Side-chain changes in a minibinder against a Pseudonocardiaceae DUF2188 domain-containing protein

Target sequence: MRGDVETYFEGGRWKNKVEGNDLASSSHLTKDDARTNGREMAIAHAVDHIVRDRDGTISEHEVYPRGRDPHTLPR

Starting binder sequence: DDDNFEFIFQKTKKGKIYKFSISKDKKTLQVKQGDNIVWIPLSAVKKISEFKGFQGFTPKEIKDILIEIKKNL

Backbone model:
Amino acid sequence: MRGDVETYFEGGRWKNKVEGNDLASSSHLTKDDARTNGREMAIAHAVDHIVRDRDGTISEHEVYPRGRDPHTLPR
Amino acid sequence: DDDNFEFIFQKTKKGKIYKFSISKDKKTLQVKQGDNIVWIPLSAVKKISEFKGFQGFTPKEIKDILIEIKKNL
């Protein structure tokens, strides 16, 4: 979905980007720092958090807010 | 590599130095702490607490940070 937060490796640094934006929202030396920042951003905006390994493969995918499963009964 | 950003002030909290800069076009706030860099649109800066990269700042400290940013606009 538009607005999801992606944590990824680029140019020797770990970065977070909001889907739909051309520029990163943050840049970090370690994966752990980037993942933590990206998770906090995704929680605050109630969007998904996607983490990619260095090769581009998605290794983590968390949905926020928790309980946003399509089978929950907010219809 | 930050030639597009002008430093405005810094704060130290628990031995960590946070450096605040504004882009030359005055649209973006940059916050650096060690090797961590966050970019926040100034249109969203009133809600800086929603950018969870600022762990450790109290609401009072965030209010003071906003006052300092405003002085430099």

The binder's fourth strand pairs with a target strand along S25 to S27, and the preceding binder loop meets target R13 and L29. All structures and effects described here are computed predictions, with no binding measured. Each variant is made from and compared with the working design, meaning the best one so far.

The first change is I37→E, at a strand residue whose backbone hydrogen-bonds to that of target S27. Predicted affinity falls sharply, and the binder can no longer be placed reliably. Glutamate favors strands less than isoleucine does, so it may unsettle the pairing, or its charge may be unwelcome.

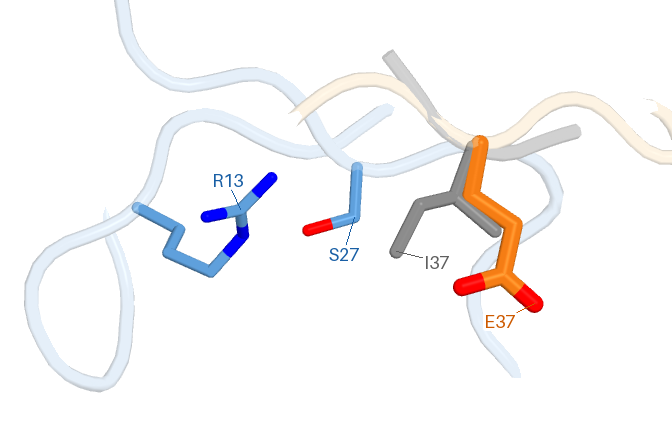
I37→E near target R13 and S27, with the old side chain gray, the new one orange and target residues blue. In every panel, a dashed line is a polar contact in that particular model; a bond that most other predictions lack is treated as absent in the text.

On the same strand, W39→D replaces a tryptophan that lies across target A24 to S27 and pairs with the S25 backbone. This is expected to reduce affinity greatly. No dependable binding mode remains, probably because a small, charged side chain cannot cover that surface.

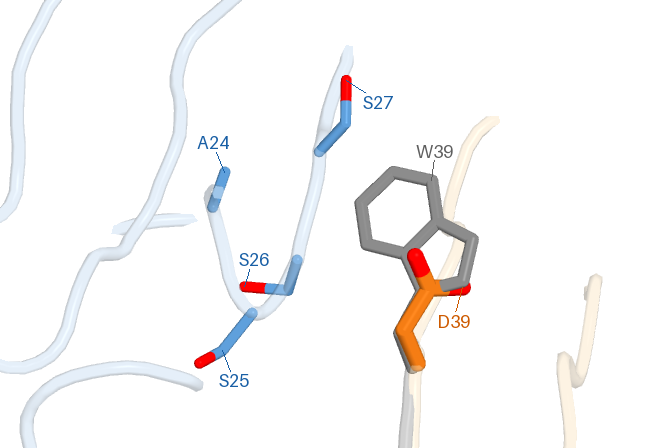
W39→D laid onto the earlier design's pose, with target A24 to S27.

D35→E and E50→N come together. Binder D35 touches target L29 and makes a backbone hydrogen bond to R13, while E50, in the binder's first helix, has no lasting contact. Predicted affinity rises, and both changes are kept. E35 retains the old contacts and adds a salt bridge to R13, whereas N50 stays unengaged for now. Glutamate's longer reach may help, but either change could be responsible.

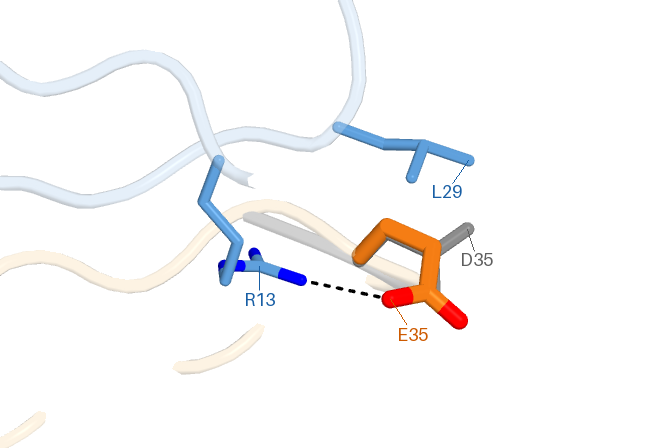
D35→E beside target R13 and L29.

In that helix, G53→R and F54→H alter a glycine with no regular partner and a phenylalanine that grazes target E40 and M41. Predicted affinity hardly moves, so neither is adopted. R53 rests against E40 and A44 on the target's helical surface, and H54 just reaches N37. The effects could be small or could cancel.

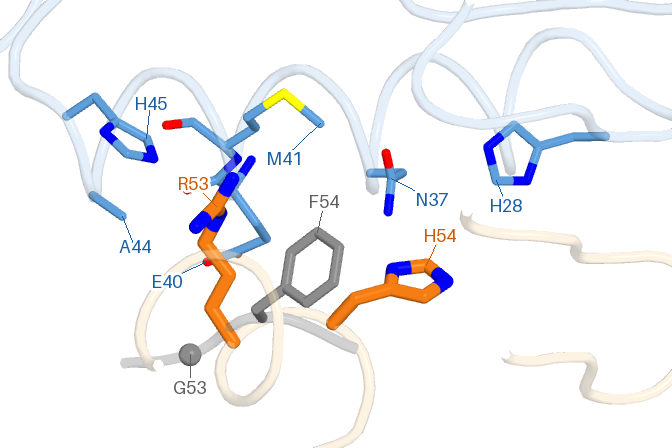
G53→R and F54→H with target H28, N37, E40, M41, A44 and H45.

K52→L changes a helix residue with no persistent target contact. Predicted affinity rises greatly, and L52 joins the working design. The leucine doesn't engage the target either, but binder K47 now leans on target H45, and F54 sits against E40 and I43. Leucine may help seat the helix, though its own contacts don't explain the gain.

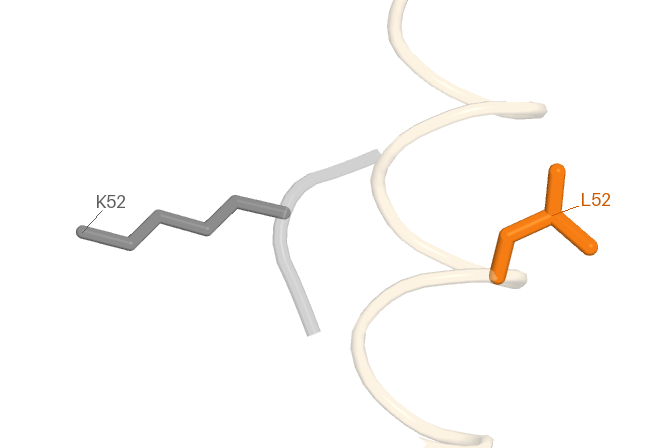
K52→L, with the old binder laid onto the new pose.

The next variant combines F51→L and F54→E. Binder F51 only brushes target N37, while F54 lies on E40 and I43. A large fall in predicted affinity follows. L51 has no stable contact and E54 sits close to the like-charged E40, although W39 picks up target A24. Repulsion and lost aromatic packing are plausible causes, but the two changes can't be separated.

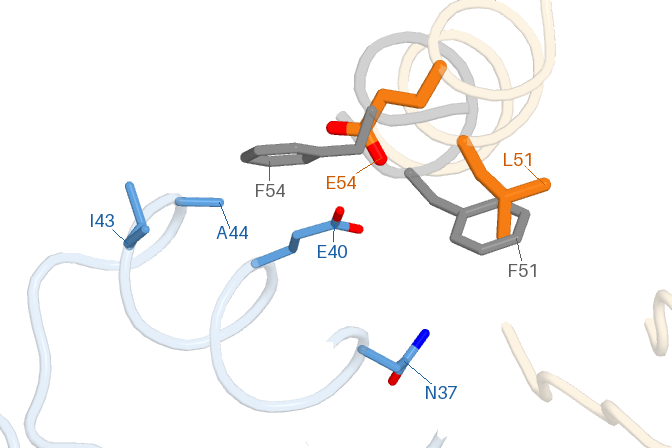
F51→L and F54→E near target N37, E40, I43 and A44.

W39→S replaces the ring that now covers target S25 to S27, at the residue paired with the S25 backbone. Predicted affinity drops steeply, and the complex loses any well-defined arrangement. Since neutral serine fares like aspartate, the missing ring is a likelier cause than charge.

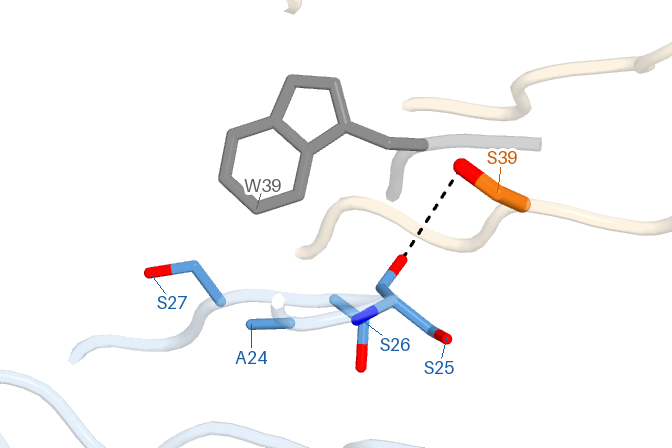
W39→S with target A24 to S27.

F54→Y adds a hydroxyl to the ring touching target E40 and I43. The change is expected to reduce affinity. Y54 keeps E40 but loses I43, suggesting that a polar tip suits this hydrophobic contact poorly.

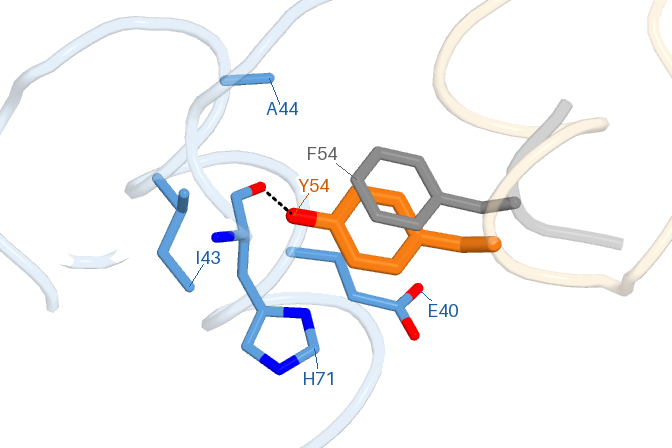
F54→Y among target E40, I43, A44 and H71.

F54→H, this time alone, swaps the same ring on target E40 and I43 for a smaller, more polar one. Predicted affinity falls. Like tyrosine, histidine holds only E40, which again points to the value of I43. Its earlier neutral result came alongside R53, and before F54 had settled against I43.

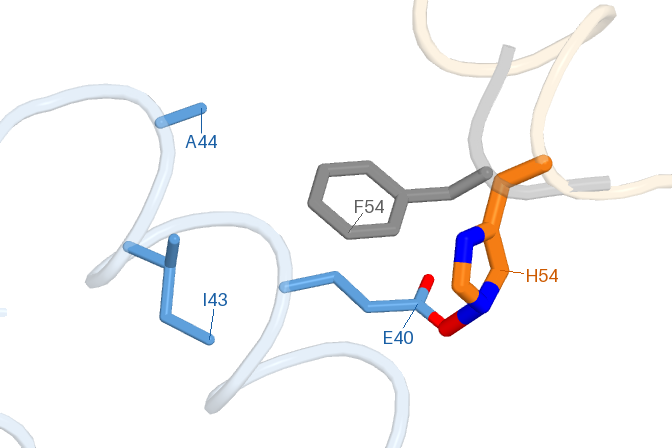
F54→H beside target E40, I43 and A44.

E35→K and N36→D sit where the binder's loop enters the strand. E35 bonds to target R13 and touches L29, while N36 hydrogen-bonds to H28 and rests against H28 and D33. Together they are expected to reduce affinity severely. The binder's position becomes uncertain, possibly because each puts like charges together, lysine near R13 and aspartate near D33.

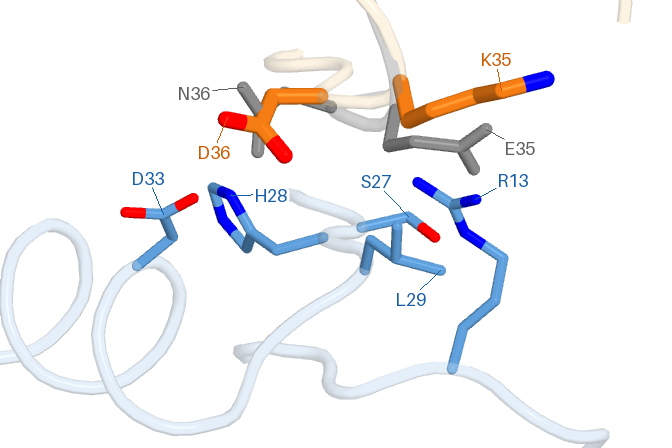
E35→K and N36→D with target R13, S27, H28, L29 and D33.

With E35→Y, an aromatic ring replaces the acid that forms the salt bridge to target R13. Predicted affinity goes down. Y35 preserves the backbone hydrogen bond and the L29 contact but has no salt bridge, so a negative charge near the arginine seems preferable to a bulky neutral group.

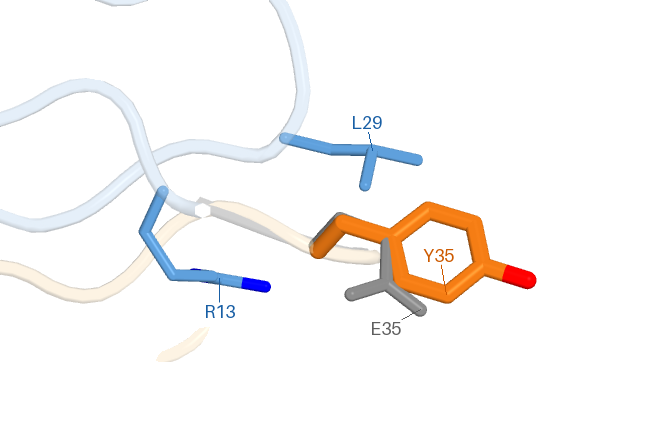
E35→Y next to target R13 and L29.

K47→D reverses the charge of the helix residue leaning on target H45. This is expected to enhance affinity, and D47 is carried forward. The aspartate hydrogen-bonds to H45, and a carboxylate is probably the better partner for a histidine, which can donate a hydrogen bond and sometimes carries positive charge.

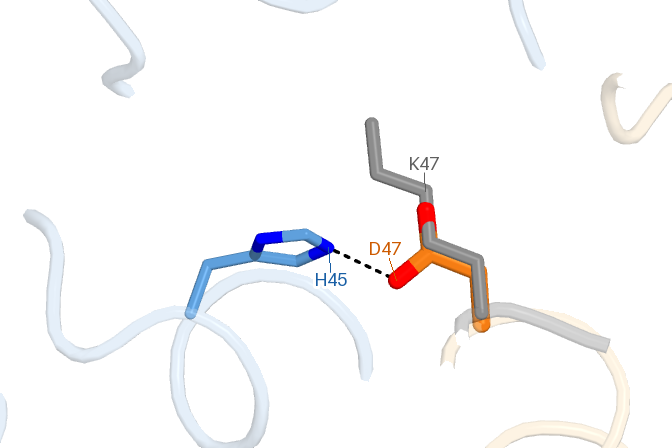
K47→D beside target H45.

E35→W and N36→H put rings in place of the glutamate on target R13 and L29 and the asparagine on H28 and D33. Predicted affinity falls a long way. No trustworthy placement emerges, perhaps because the rings crowd this corner or its polar bonds are lost. Neither change can be blamed alone.

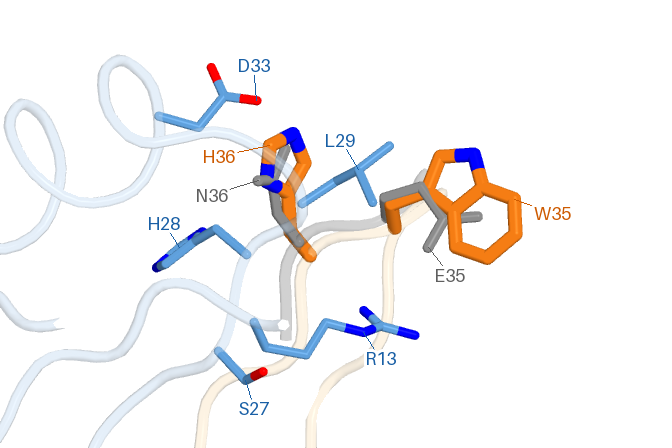
E35→W and N36→H with target R13, S27, H28, L29 and D33.

F5→Y, in the binder's first strand, is paired with K14→N in a loop. Neither original residue consistently meets the target. Predicted affinity is essentially unchanged, and the working design stands. The replacements also stay out of the interface, which likely explains why.

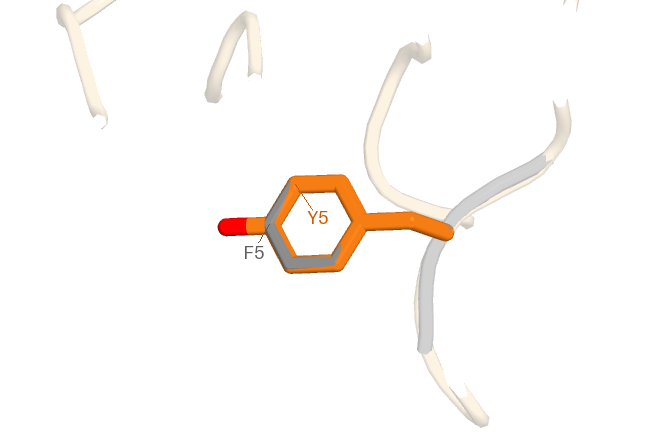
F5→Y, with no target residue near enough to draw.

I37→Y puts an aromatic residue at the position paired with the backbone of target S27. Predicted affinity holds about level, so I37 stays. Y37 makes the same backbone bond. Tyrosine and isoleucine are both uncharged and comfortable in strands, which may be what glutamate lacks here.

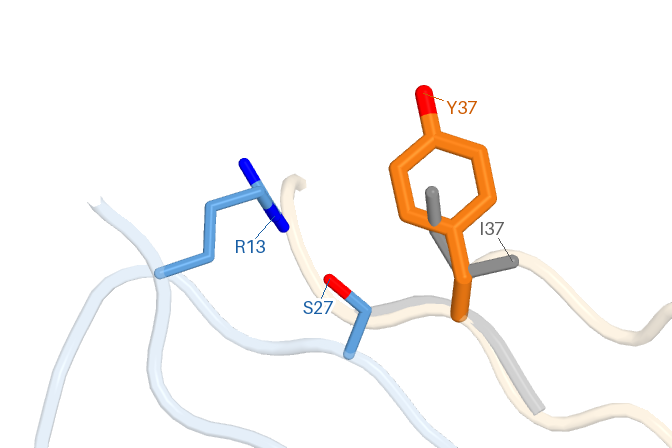
I37→Y near target R13 and S27.

E35→D shortens the acid that meets target R13 and L29, and L73→Q changes the binder's terminal residue, which has no regular contact. There is little difference in predicted affinity, and the pair is not kept. D35 loses the salt bridge but retains the backbone bond and L29. Unless Q73 compensates, the bridge itself adds little, a reason not to credit it with the earlier gain from D35→E and E50→N.

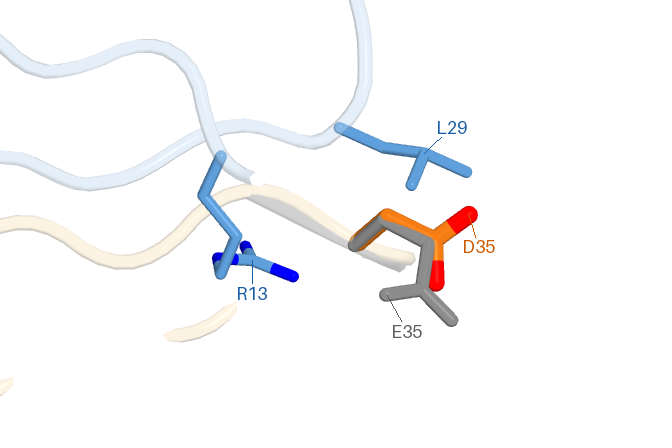
E35→D with target R13 and L29.

The best design overall carries D35→E, K47→D, E50→N and K52→L. Its predicted affinity is far above that of the start, and its interface is modelled with confidence.

Final binder sequence: DDDNFEFIFQKTKKGKIYKFSISKDKKTLQVKQGENIVWIPLSAVKDISNFLGFQGFTPKEIKDILIEIKKNL

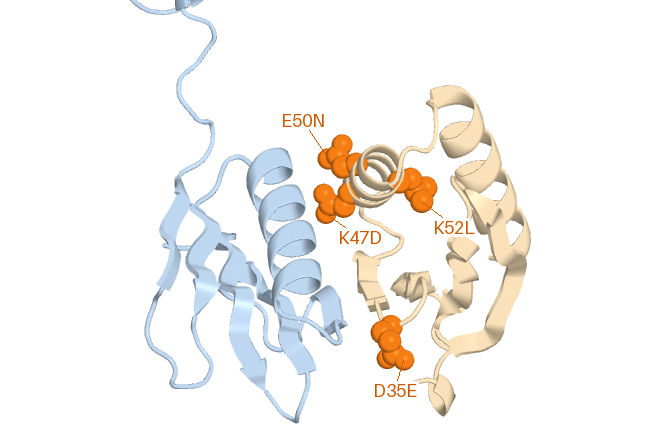
The final complex, with the target pale blue, the binder pale orange and side chains that differ from the start as orange spheres.

The predictions favor a binder that pairs its strand with target S25 to S27, using tryptophan at 39 to cover the surface and an uncharged, strand-friendly residue such as isoleucine or tyrosine at 37. Beside these, they favor an acid at 35 near target R13 and keeping asparagine at 36 against H28, though 36 is never changed alone. In the binder's helix, the preferred residues are aspartate at 47 for target H45, phenylalanine at 54 for E40 and I43, and leucine at 52, which seems to act indirectly. Binder N50 ends up against target A44, but its own contribution is unresolved.

The same predictions argue against small polar residues at 39, glutamate at 37 and more polar rings at 54. With less certainty, since much of the evidence comes from paired changes, they also discourage bulky rings at 35 and 36 and like charges next to target R13, D33 or E40.